A nanobody on the mixed helix-and-strand face of a nuclear transport factor 2 family protein

The target is a nuclear transport factor 2 family protein from Alphaproteobacteria, and the binder is a nanobody. The face it covers has two characters. One side is helical and mostly small and nonpolar; the other is built of strands, where arginines sit beside aromatic and aliphatic side chains. All structures and outcomes here are computed, not measured, and may be wrong.

Target sequence: MSNALEDIRETLGAYFDALYFCDADRLSRVFHSAAVYATPDENPFLHRTMTEYFPIVAARQSGSSRNEARRDHIEAIDIAADNIALARVRCTIGTRDFLDFLTLVHVDGKWRIIAKVFKIIEHKQ
Starting nanobody sequence: QVQLQESGGGLVQPGGSLRLSCAASGSISESYPMGWYRQPPGKQREWVATISYNGKAVYADSVKGRFAISRDNAKNTVYLQMNDLKPEDTAVYYCNAADDFRSSWGQGTQVTVSS

Here is the predicted structure of the unmutated complex.
Amino acid sequence: MSNALEDIRETLGAYFDALYFCDADRLSRVFHSAAVYATPDENPFLHRTMTEYFPIVAARQSGSSRNEARRDHIEAIDIAADNIALARVRCTIGTRDFLDFLTLVHVDGKWRIIAKVFKIIEHKQ
Amino acid sequence: QVQLQESGGGLVQPGGSLRLSCAASGSISESYPMGWYRQPPGKQREWVATISYNGKAVYADSVKGRFAISRDNAKNTVYLQMNDLKPEDTAVYYCNAADDFRSSWGQGTQVTVSS
Repeated sequence: MSNALEDIRETLGAYFDALYFCDADRLSRVFHSAAVYATPDENPFLHRTMTEYFPIVAARQSGSSRNEARRDHIEAIDIAADNIALARVRCTIGTRDFLDFLTLVHVDGKWRIIAKVFKIIEHKQ
Repeated sequence: QVQLQESGGGLVQPGGSLRLSCAASGSISESYPMGWYRQPPGKQREWVATISYNGKAVYADSVKGRFAISRDNAKNTVYLQMNDLKPEDTAVYYCNAADDFRSSWGQGTQVTVSS
């Protein structure tokens, strides 16, 4: 399909929406079930499976419920071999800005996130 | 900054019960999902349960039906009631407060299910 970039943008848009609304059901549709969530900035090292990550998202008070402005965007998408992609994206949750490196795979006709590795760029006051 | 202190660990026979408590300092109750993790001897830390600020609880499959997580937002305290304990539940149990990107961890409390 000639729409790989468009499909990836759709997946990333749904990812941003799911985080803004803390909607674990939407999040589960954009992540591969085997995906990993990690950041090297935590001690001990923070690594989560989707079974751990989705409940944490569902348990947060959402930016929507706090009437927060949306500040999310895609900085780059690199597509390789029609079934692997990298995306660098940014979003704001509360008072913190995040830089995500997302790895995506195309399986069963859909682009899904298989790895989320991220940094916090600014800290909550 | 949030600080967490676990208590309630100990030695118990298989089939027994323990209740873990985690006291939190500061104003964390409404912004932070709270949870419990455990680290069995010689293994990596694994997730046990998470509770939302509104009291919605989610559990790892290995503890469903045996463990119950709860929170008292007025006391800034999270509890883990552990029933029907098994030798494989032996671990250091850690309290966790996780807003997506900030994790606070306690020092841990040892639970040993002997025999």

Residues are numbered sequentially along each chain. On the target, Pro55, Ile56, Ala58 and Ala59 form the helical patch, with Arg60 and Gln61 just beyond. Arg48, Arg96, Phe98, Phe118 and Ile120 line the strands, and Glu42 lies in a nearby loop. For the starting nanobody, the model settles on no reliable way of binding. Each trial changes the best design so far, called the parent.

Trial 1 combines serine 31 to aspartate in CDR1, serine 52 to glycine in CDR2 and phenylalanine 101 to isoleucine in CDR3. The old contacts cannot be described without a reliable pose. The trio is predicted to be strongly beneficial and becomes the parent. Ile101 now lies against the target's Arg96, Phe118 and Ile120, Gly52 grazes Ala59, and Asp31 has no lasting contact. A nonpolar residue plausibly suits Phe118 and Ile120, but phenylalanine is nonpolar too, so the contacts do not show which replacement matters.

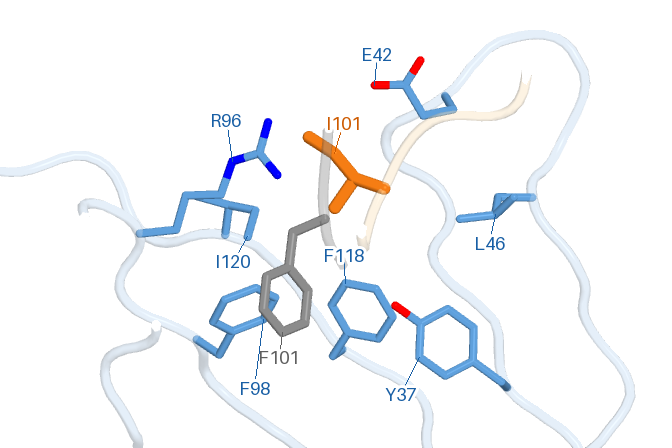
Phenylalanine 101 to isoleucine, old side chain gray and new one orange, with the target's Arg96, Phe118 and Ile120 among the residues in blue. Dashes in these pictures mark polar contacts in a single prediction; the text counts only contacts that most of the models share.

Trial 2 combines isoleucine 51 to arginine and asparagine 54 to glutamate in CDR2 with aspartate 99 to arginine in CDR3. In the parent, Ile51 brushes the target's Ala59 and Asn54 brushes Gln61, while Asp99 forms a salt bridge with Arg96 and a backbone hydrogen bond to Arg48. Predicted binding is reduced, and the parent stays. Arg51 and Glu54 keep their slight contacts. Arg99 keeps its backbone bond and pairs with Glu122, but now sits near Arg96; that like charge is a likely part of the cost, though the three replacements are not separated.

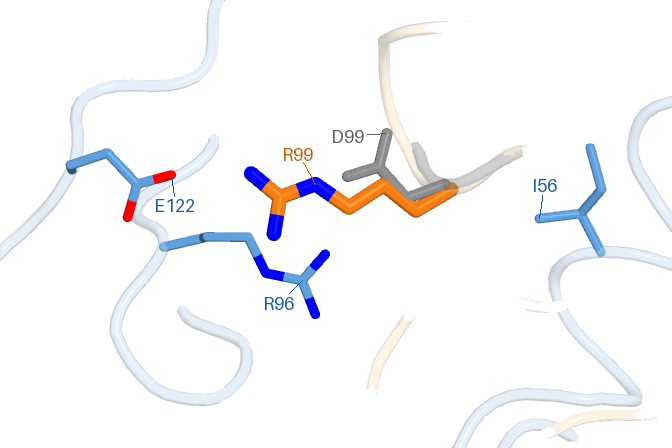
Aspartate 99 to arginine, with the target's Ile56, Arg96 and Glu122.

Trial 3 is arginine 102 to leucine in CDR3. Arg102 hydrogen-bonds to the target's Arg48 through its backbone, while its side chain lies close to Arg96, a like charge. Predicted affinity is essentially unchanged, and the parent stays. Leu102 keeps the backbone bond, which suggests that this side chain contributes little.

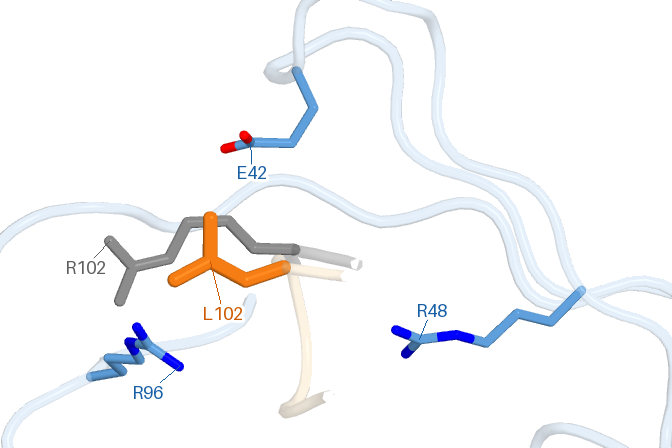
Arginine 102 to leucine, with the target's Glu42, Arg48 and Arg96.

Trial 4 joins proline 33 to methionine in CDR1 with glycine 52 to tyrosine in CDR2. Pro33 rests on the target's Ala59, which Gly52 also grazes. The pair scores far below the parent in the prediction and is dropped. The model finds no reliable pose, so there are no new contacts to read. Two larger side chains may crowd the surface around Ala59, but their effects cannot be told apart.

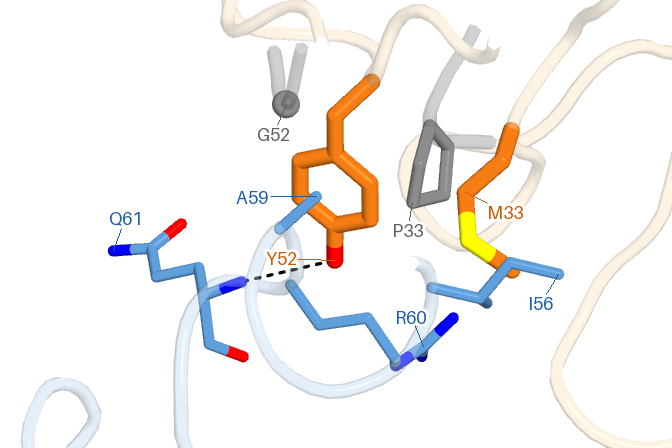
Proline 33 to methionine and glycine 52 to tyrosine, with the target's Ile56, Ala59, Arg60 and Gln61.

Trial 5 groups proline 33 to lysine, lysine 56 to valine in CDR2 and alanine 98 to aspartate in CDR3. Pro33 rests on the target's Ala59. The Lys56 side chain hydrogen-bonds to the backbone of Ala58 and lies along that residue, and Ala98 sits against Ile56. The group is predicted to be strongly deleterious, so the parent remains. The pose is again unreliable. Charged residues at 33 and 98 would face nonpolar neighbors, a plausible cost, while valine cannot replace lysine's side-chain hydrogen bond; the shares are unknown.

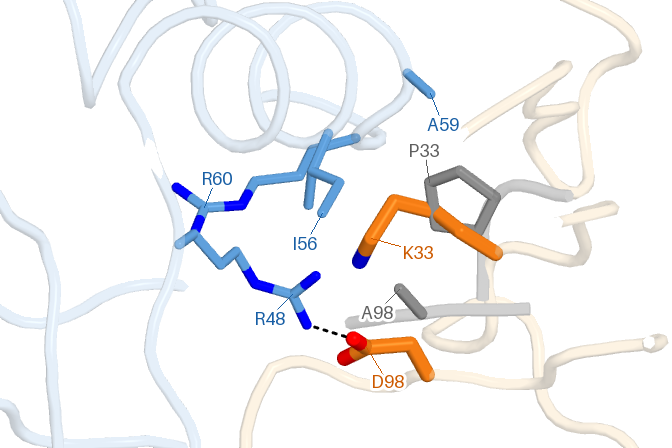
Proline 33 to lysine and alanine 98 to aspartate, with the target's Arg48, Ile56, Ala59 and Arg60.

Trial 6 is proline 33 to valine. Pro33 lies against the target's Ala59. The valine comes out ahead in the prediction, by a clear margin, and is carried forward. Val33 meets both Ala59 and Ile56, so the likely gain is wider nonpolar contact with the helix.

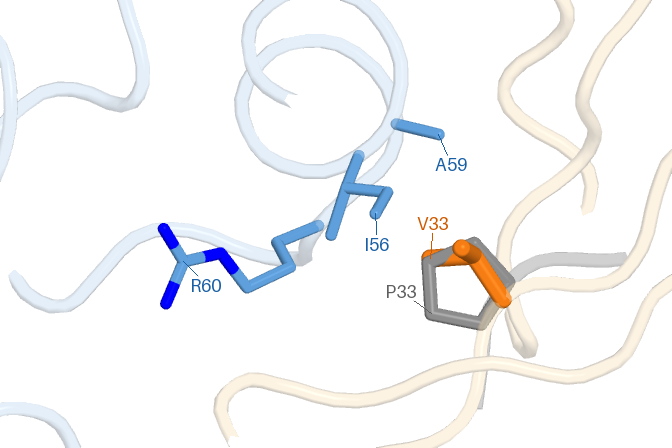
Proline 33 to valine, with the target's Ile56, Ala59 and Arg60.

Trial 7 makes three replacements: valine 58 to glutamine in CDR2, alanine 98 to tyrosine and aspartate 99 to glutamate. Val58 lies against the target's Ala58 and Ala98 against Ile56, while Asp99 pairs with Arg96 and hydrogen-bonds to Arg48 through its backbone. Predicted affinity falls steeply, and the parent stays. Gln58 touches Pro55 as well as Ala58, and Tyr98 adds a hydrogen bond to Tyr37, yet Glu99 has no lasting contact, and the backbone bonds from Asp100 and Arg102 to Arg48 disappear. Perhaps the bulk of Tyr98 shifts the loop, but the trial cannot isolate it.

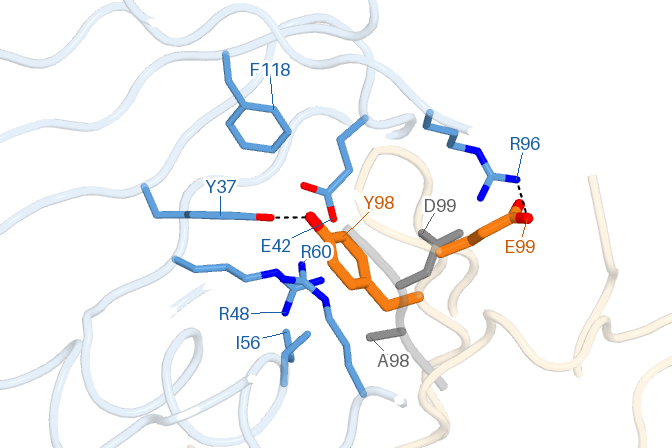
Alanine 98 to tyrosine and aspartate 99 to glutamate, with the target's Tyr37, Arg48, Ile56 and Arg96 among the residues drawn.

Trial 8 pairs aspartate 31 to tyrosine with alanine 98 to leucine. Asp31 has no lasting contact with the target; Ala98 sits against Ile56. The double replacement falls far behind the parent in the prediction and is not kept. No reliable pose remains. Leucine is nonpolar like alanine, so size is the likelier difficulty at 98, although tyrosine 31 may share the blame.

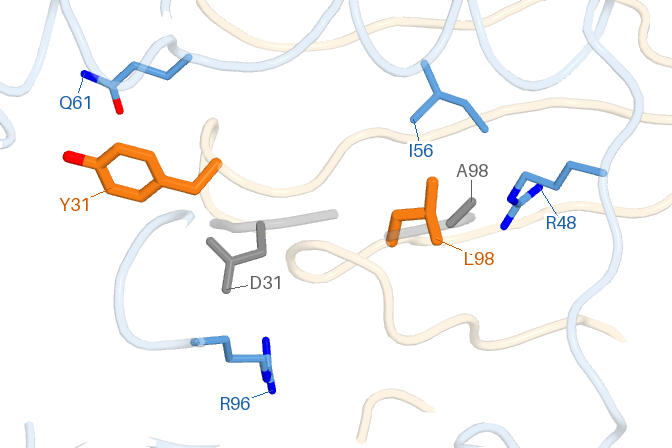
Aspartate 31 to tyrosine and alanine 98 to leucine, with the target's Arg48, Ile56, Gln61 and Arg96.

Trial 9 brings together aspartate 31 to proline, aspartate 100 to asparagine and isoleucine 101 to glutamine. Asp31 again lacks a lasting contact. Asp100 forms salt bridges with the target's Arg60 and Arg96, makes backbone hydrogen bonds to Tyr37 and Arg48, and lies against Phe98; Ile101 covers Phe118 and Ile120. Predicted binding is greatly reduced, and the parent stands. The pose is lost. Asparagine has no charge to offer the arginines, and glutamine is polar where its neighbors are nonpolar; either could contribute.

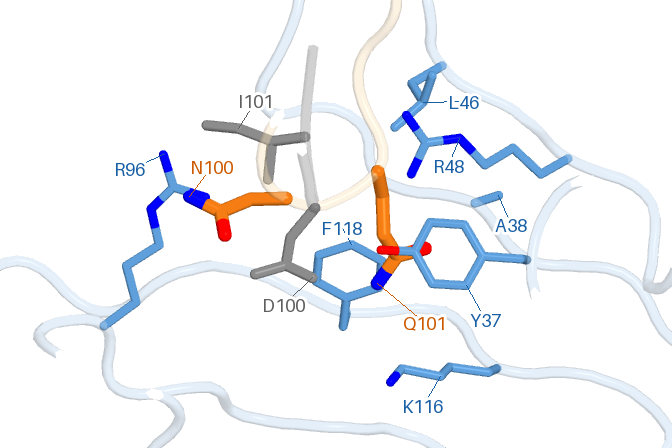
Aspartate 100 to asparagine and isoleucine 101 to glutamine, laid onto the earlier design's pose, with the target's Arg48, Arg96 and Phe118 among the residues drawn.

Trial 10 couples valine 33 to proline with isoleucine 101 to phenylalanine. Val33 touches the target's Ile56 and Ala59, and Ile101 lies on Phe118 and Ile120. The couple is predicted to be strongly deleterious, leaving the parent in place. Pro33 keeps only Ala59. Phe101 reaches Glu42, Arg96, Phe118 and Ile120, and Ser103 gains a hydrogen bond to Arg48, but Asp100 loses its salt bridge with Arg96. That lost charge pairing may matter, though the contacts do not clearly explain so large a drop.

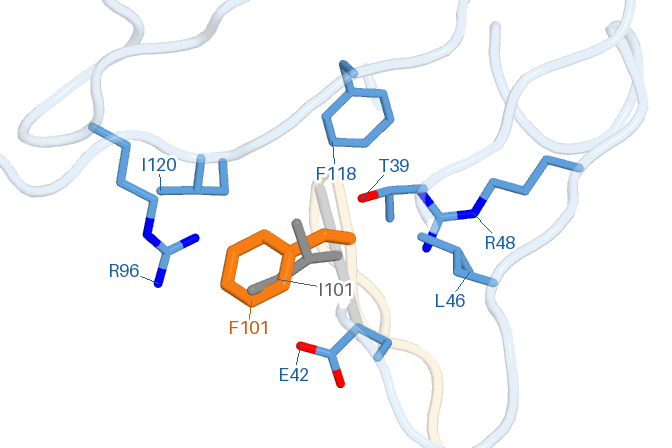
Isoleucine 101 to phenylalanine, with the target's Glu42, Arg96, Phe118 and Ile120 among the residues drawn.

Trial 11 sets serine 29 to aspartate in CDR1 beside asparagine 54 to glutamine. Ser29 makes no lasting contact; Asn54 hydrogen-bonds to the target's Gln61. Predicted affinity rises clearly, and both replacements join the parent. Gln54 now lies against Gln61, Asp29 still touches nothing steadily, and the unchanged Asp31 gains a salt bridge with Arg96. The longer glutamine may cover Gln61 better, but the two replacements are not separated.

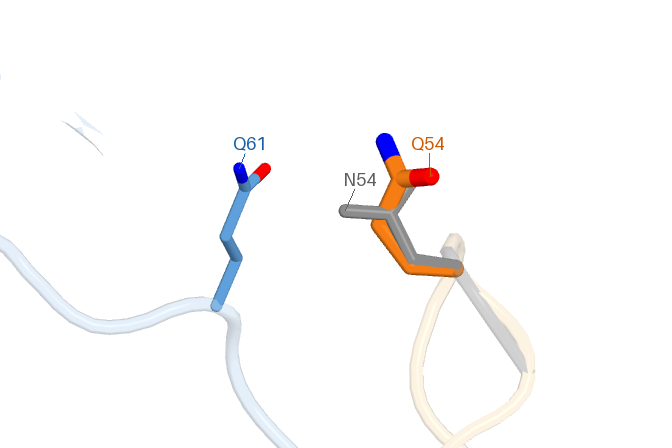
Asparagine 54 to glutamine, with the target's Gln61.

Trial 12 assembles glycine 52 to leucine, isoleucine 101 to glycine and arginine 102 to phenylalanine. Gly52 grazes the target's Ala59, Ile101 covers Arg96, Phe118 and Ile120, and Arg102 bonds to Arg48 through its backbone with its side chain near Arg96. The set scores far below the parent in the prediction and goes no further. The pose is no longer reliable. Glycine 101 has no side chain to cover the nonpolar strand residues, a likely but unisolated cause.

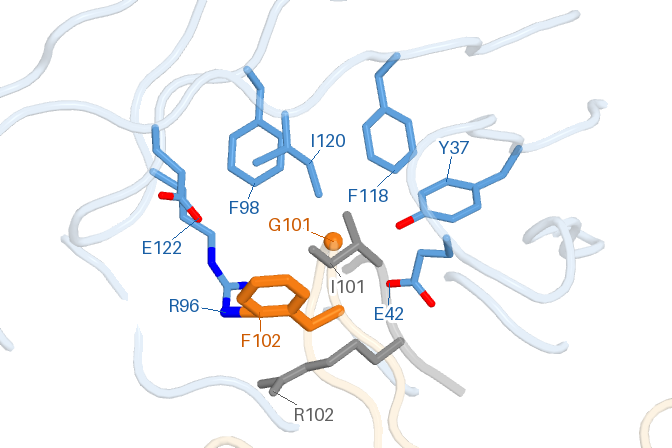
Isoleucine 101 to glycine and arginine 102 to phenylalanine, with the target's Glu42, Arg96, Phe118 and Ile120 among the residues drawn.

Trial 13 is aspartate 99 to glutamate, alone. Asp99 pairs with the target's Arg96 and makes its backbone bond to Arg48. The replacement is predicted to be neutral, and the parent is retained. Glu99 keeps both contacts, as expected from an equal charge. Arg102 gains a salt bridge with Glu42 while Asp31 loses its own with Arg96, with no net predicted change.

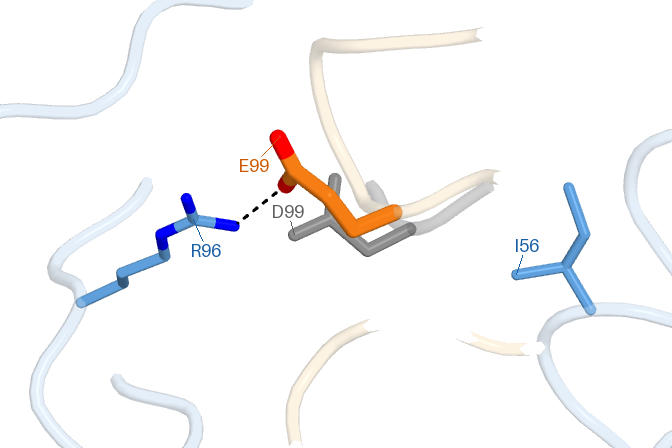
Aspartate 99 to glutamate, with the target's Ile56 and Arg96.

Trial 14 is isoleucine 101 to tyrosine. Ile101 lies against the target's Arg96, Phe118 and Ile120. Predicted binding is about level with the parent, which stays. Tyr101 meets the same three residues, so an aromatic ring seems able to do isoleucine's job here.

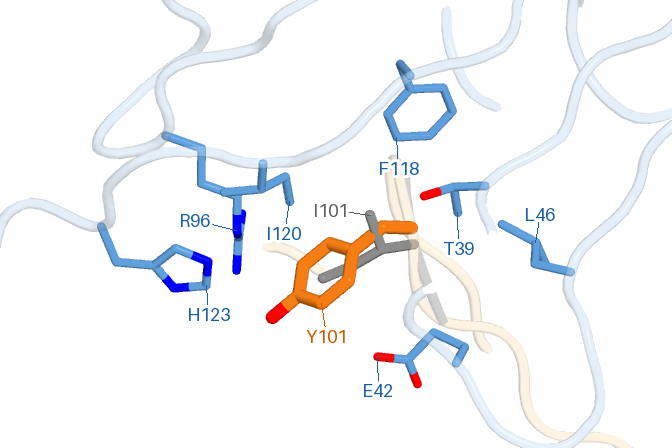
Isoleucine 101 to tyrosine, with the target's Arg96, Phe118 and Ile120 among the residues drawn.

Trial 15 is aspartate 99 to tyrosine. Asp99 holds its salt bridge with the target's Arg96 and its backbone bond to Arg48. The tyrosine comes out far behind in the prediction, and the parent stays. Tyr99 only skims Arg96, and Asp31 turns from Arg96 to Arg66. The loss of a negative charge facing Arg96 is the likely reason.

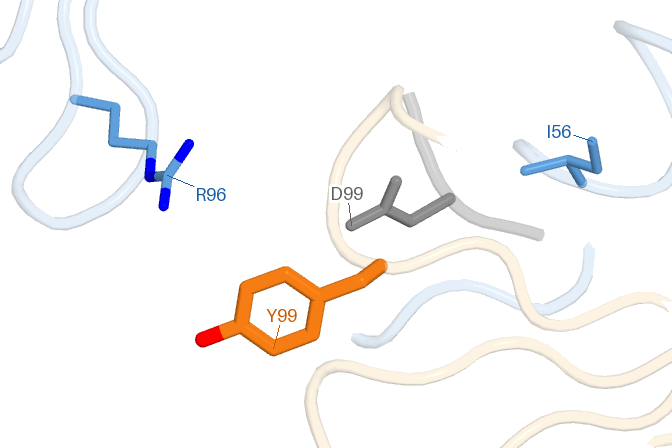
Aspartate 99 to tyrosine, with the target's Ile56 and Arg96.

Trial 16 is serine 103 to leucine in CDR3. Ser103 has only faint contact with the target's Leu46 and Arg48. The replacement scores neither clearly above nor below the parent in the prediction, and is not adopted. Leu103 rests on Leu46, a reasonable nonpolar match that seems to add little.

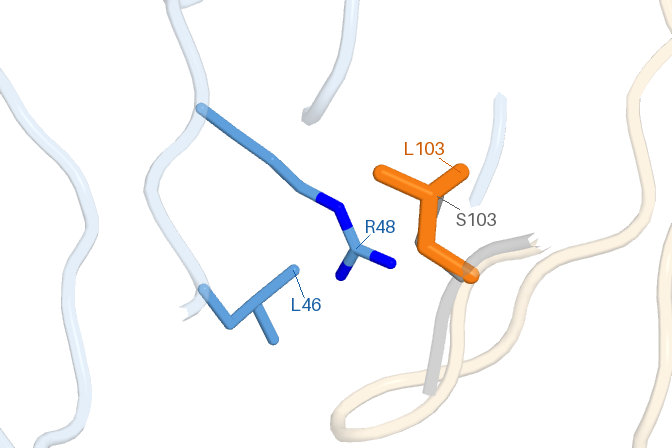
Serine 103 to leucine, with the target's Leu46 and Arg48.

Trial 17 is threonine 50 to lysine in CDR2. Thr50 touches the target's Pro55 and Ala59. Predicted affinity falls sharply, and the parent remains. Lys50 keeps Pro55 but loses Ala59; a long, charged side chain probably suits this small nonpolar patch poorly.

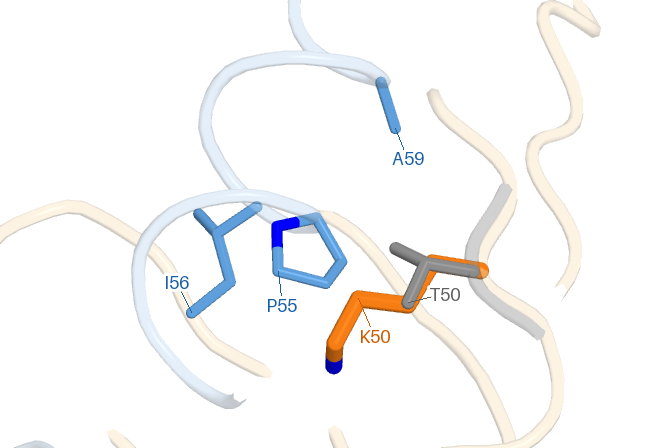
Threonine 50 to lysine, with the target's Pro55, Ile56 and Ala59.

Trial 18 is isoleucine 51 to proline. Ile51 makes slight contact with the target's Ala59. The replacement is predicted to be strongly deleterious, so the parent is kept. Pro51 has the same slight contact, and Tyr53 even gains Arg60 and Gln61, but Asp31 loses Arg96 and Gln54 loses Gln61. Proline restricts the backbone, which may disturb the loop; direct contacts at 51 do not explain the result.

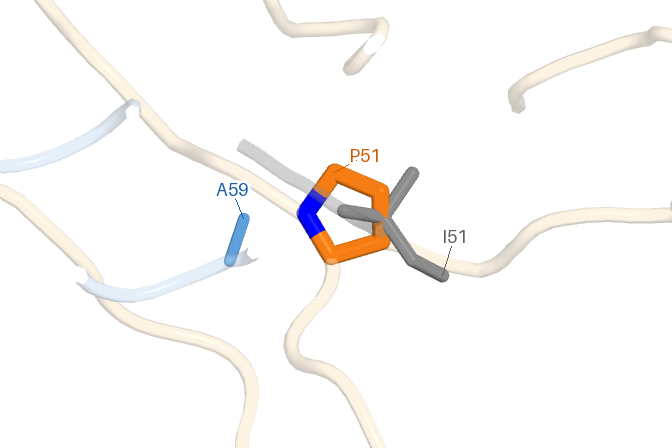
Isoleucine 51 to proline, with the target's Ala59.

The best design overall is therefore the parent set in trial 11, predicted to be far better than the start. It carries Asp29, Asp31, Val33, Gly52, Gln54 and Ile101.

Final nanobody sequence: QVQLQESGGGLVQPGGSLRLSCAASGSIDEDYVMGWYRQPPGKQREWVATIGYQGKAVYADSVKGRFAISRDNAKNTVYLQMNDLKPEDTAVYYCNAADDIRSSWGQGTQVTVSS

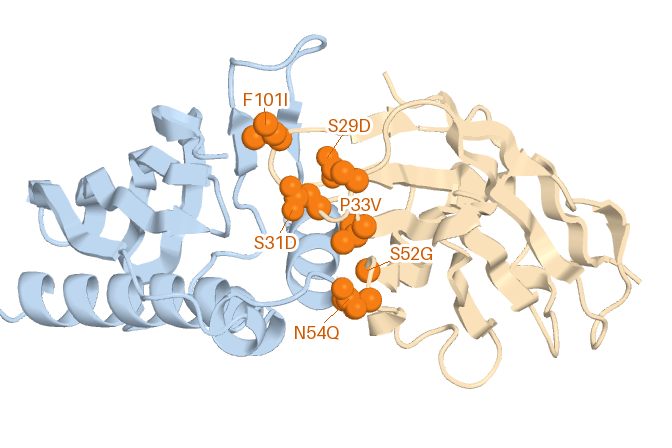
The whole final complex, target pale blue and nanobody pale orange, with the side chains that differ from the start as orange spheres.

On the helical side, the predictions favor compact, mostly nonpolar contacts. Valine at 33 beats proline on its own evidence, and threonine at 50 is far better than lysine. Alanine at 98 sits against Ile56; aspartate, tyrosine and leucine there all belong to failing combinations, so keeping it small is sensible but unproven. The same doubt covers glycine at 52, where tyrosine and leucine fare badly only in company. Lys56 is worth keeping for its bond to the backbone of Ala58, and glutamine at 54 for its contact with Gln61, though neither is tested alone. Proline at 51 is best avoided.

On the strand side, the target's arginines call for acids. Position 99 accepts aspartate or glutamate, but not tyrosine. Asp100 pairs with Arg60 and Arg96 and is best left alone, although its one replacement came with others. Asp31 can also reach Arg96, yet losing that contact costs nothing in trial 13. Position 101 needs a side chain that covers Phe118 and Ile120: isoleucine and tyrosine are predicted to serve equally, while glutamine, glycine and phenylalanine appear only in combinations that fail. Positions 102 and 103 are more forgiving, each tolerating leucine. The predictions thus favor a small nonpolar fit to the helix, acids facing the arginines, and a nonpolar or aromatic cover over the strands.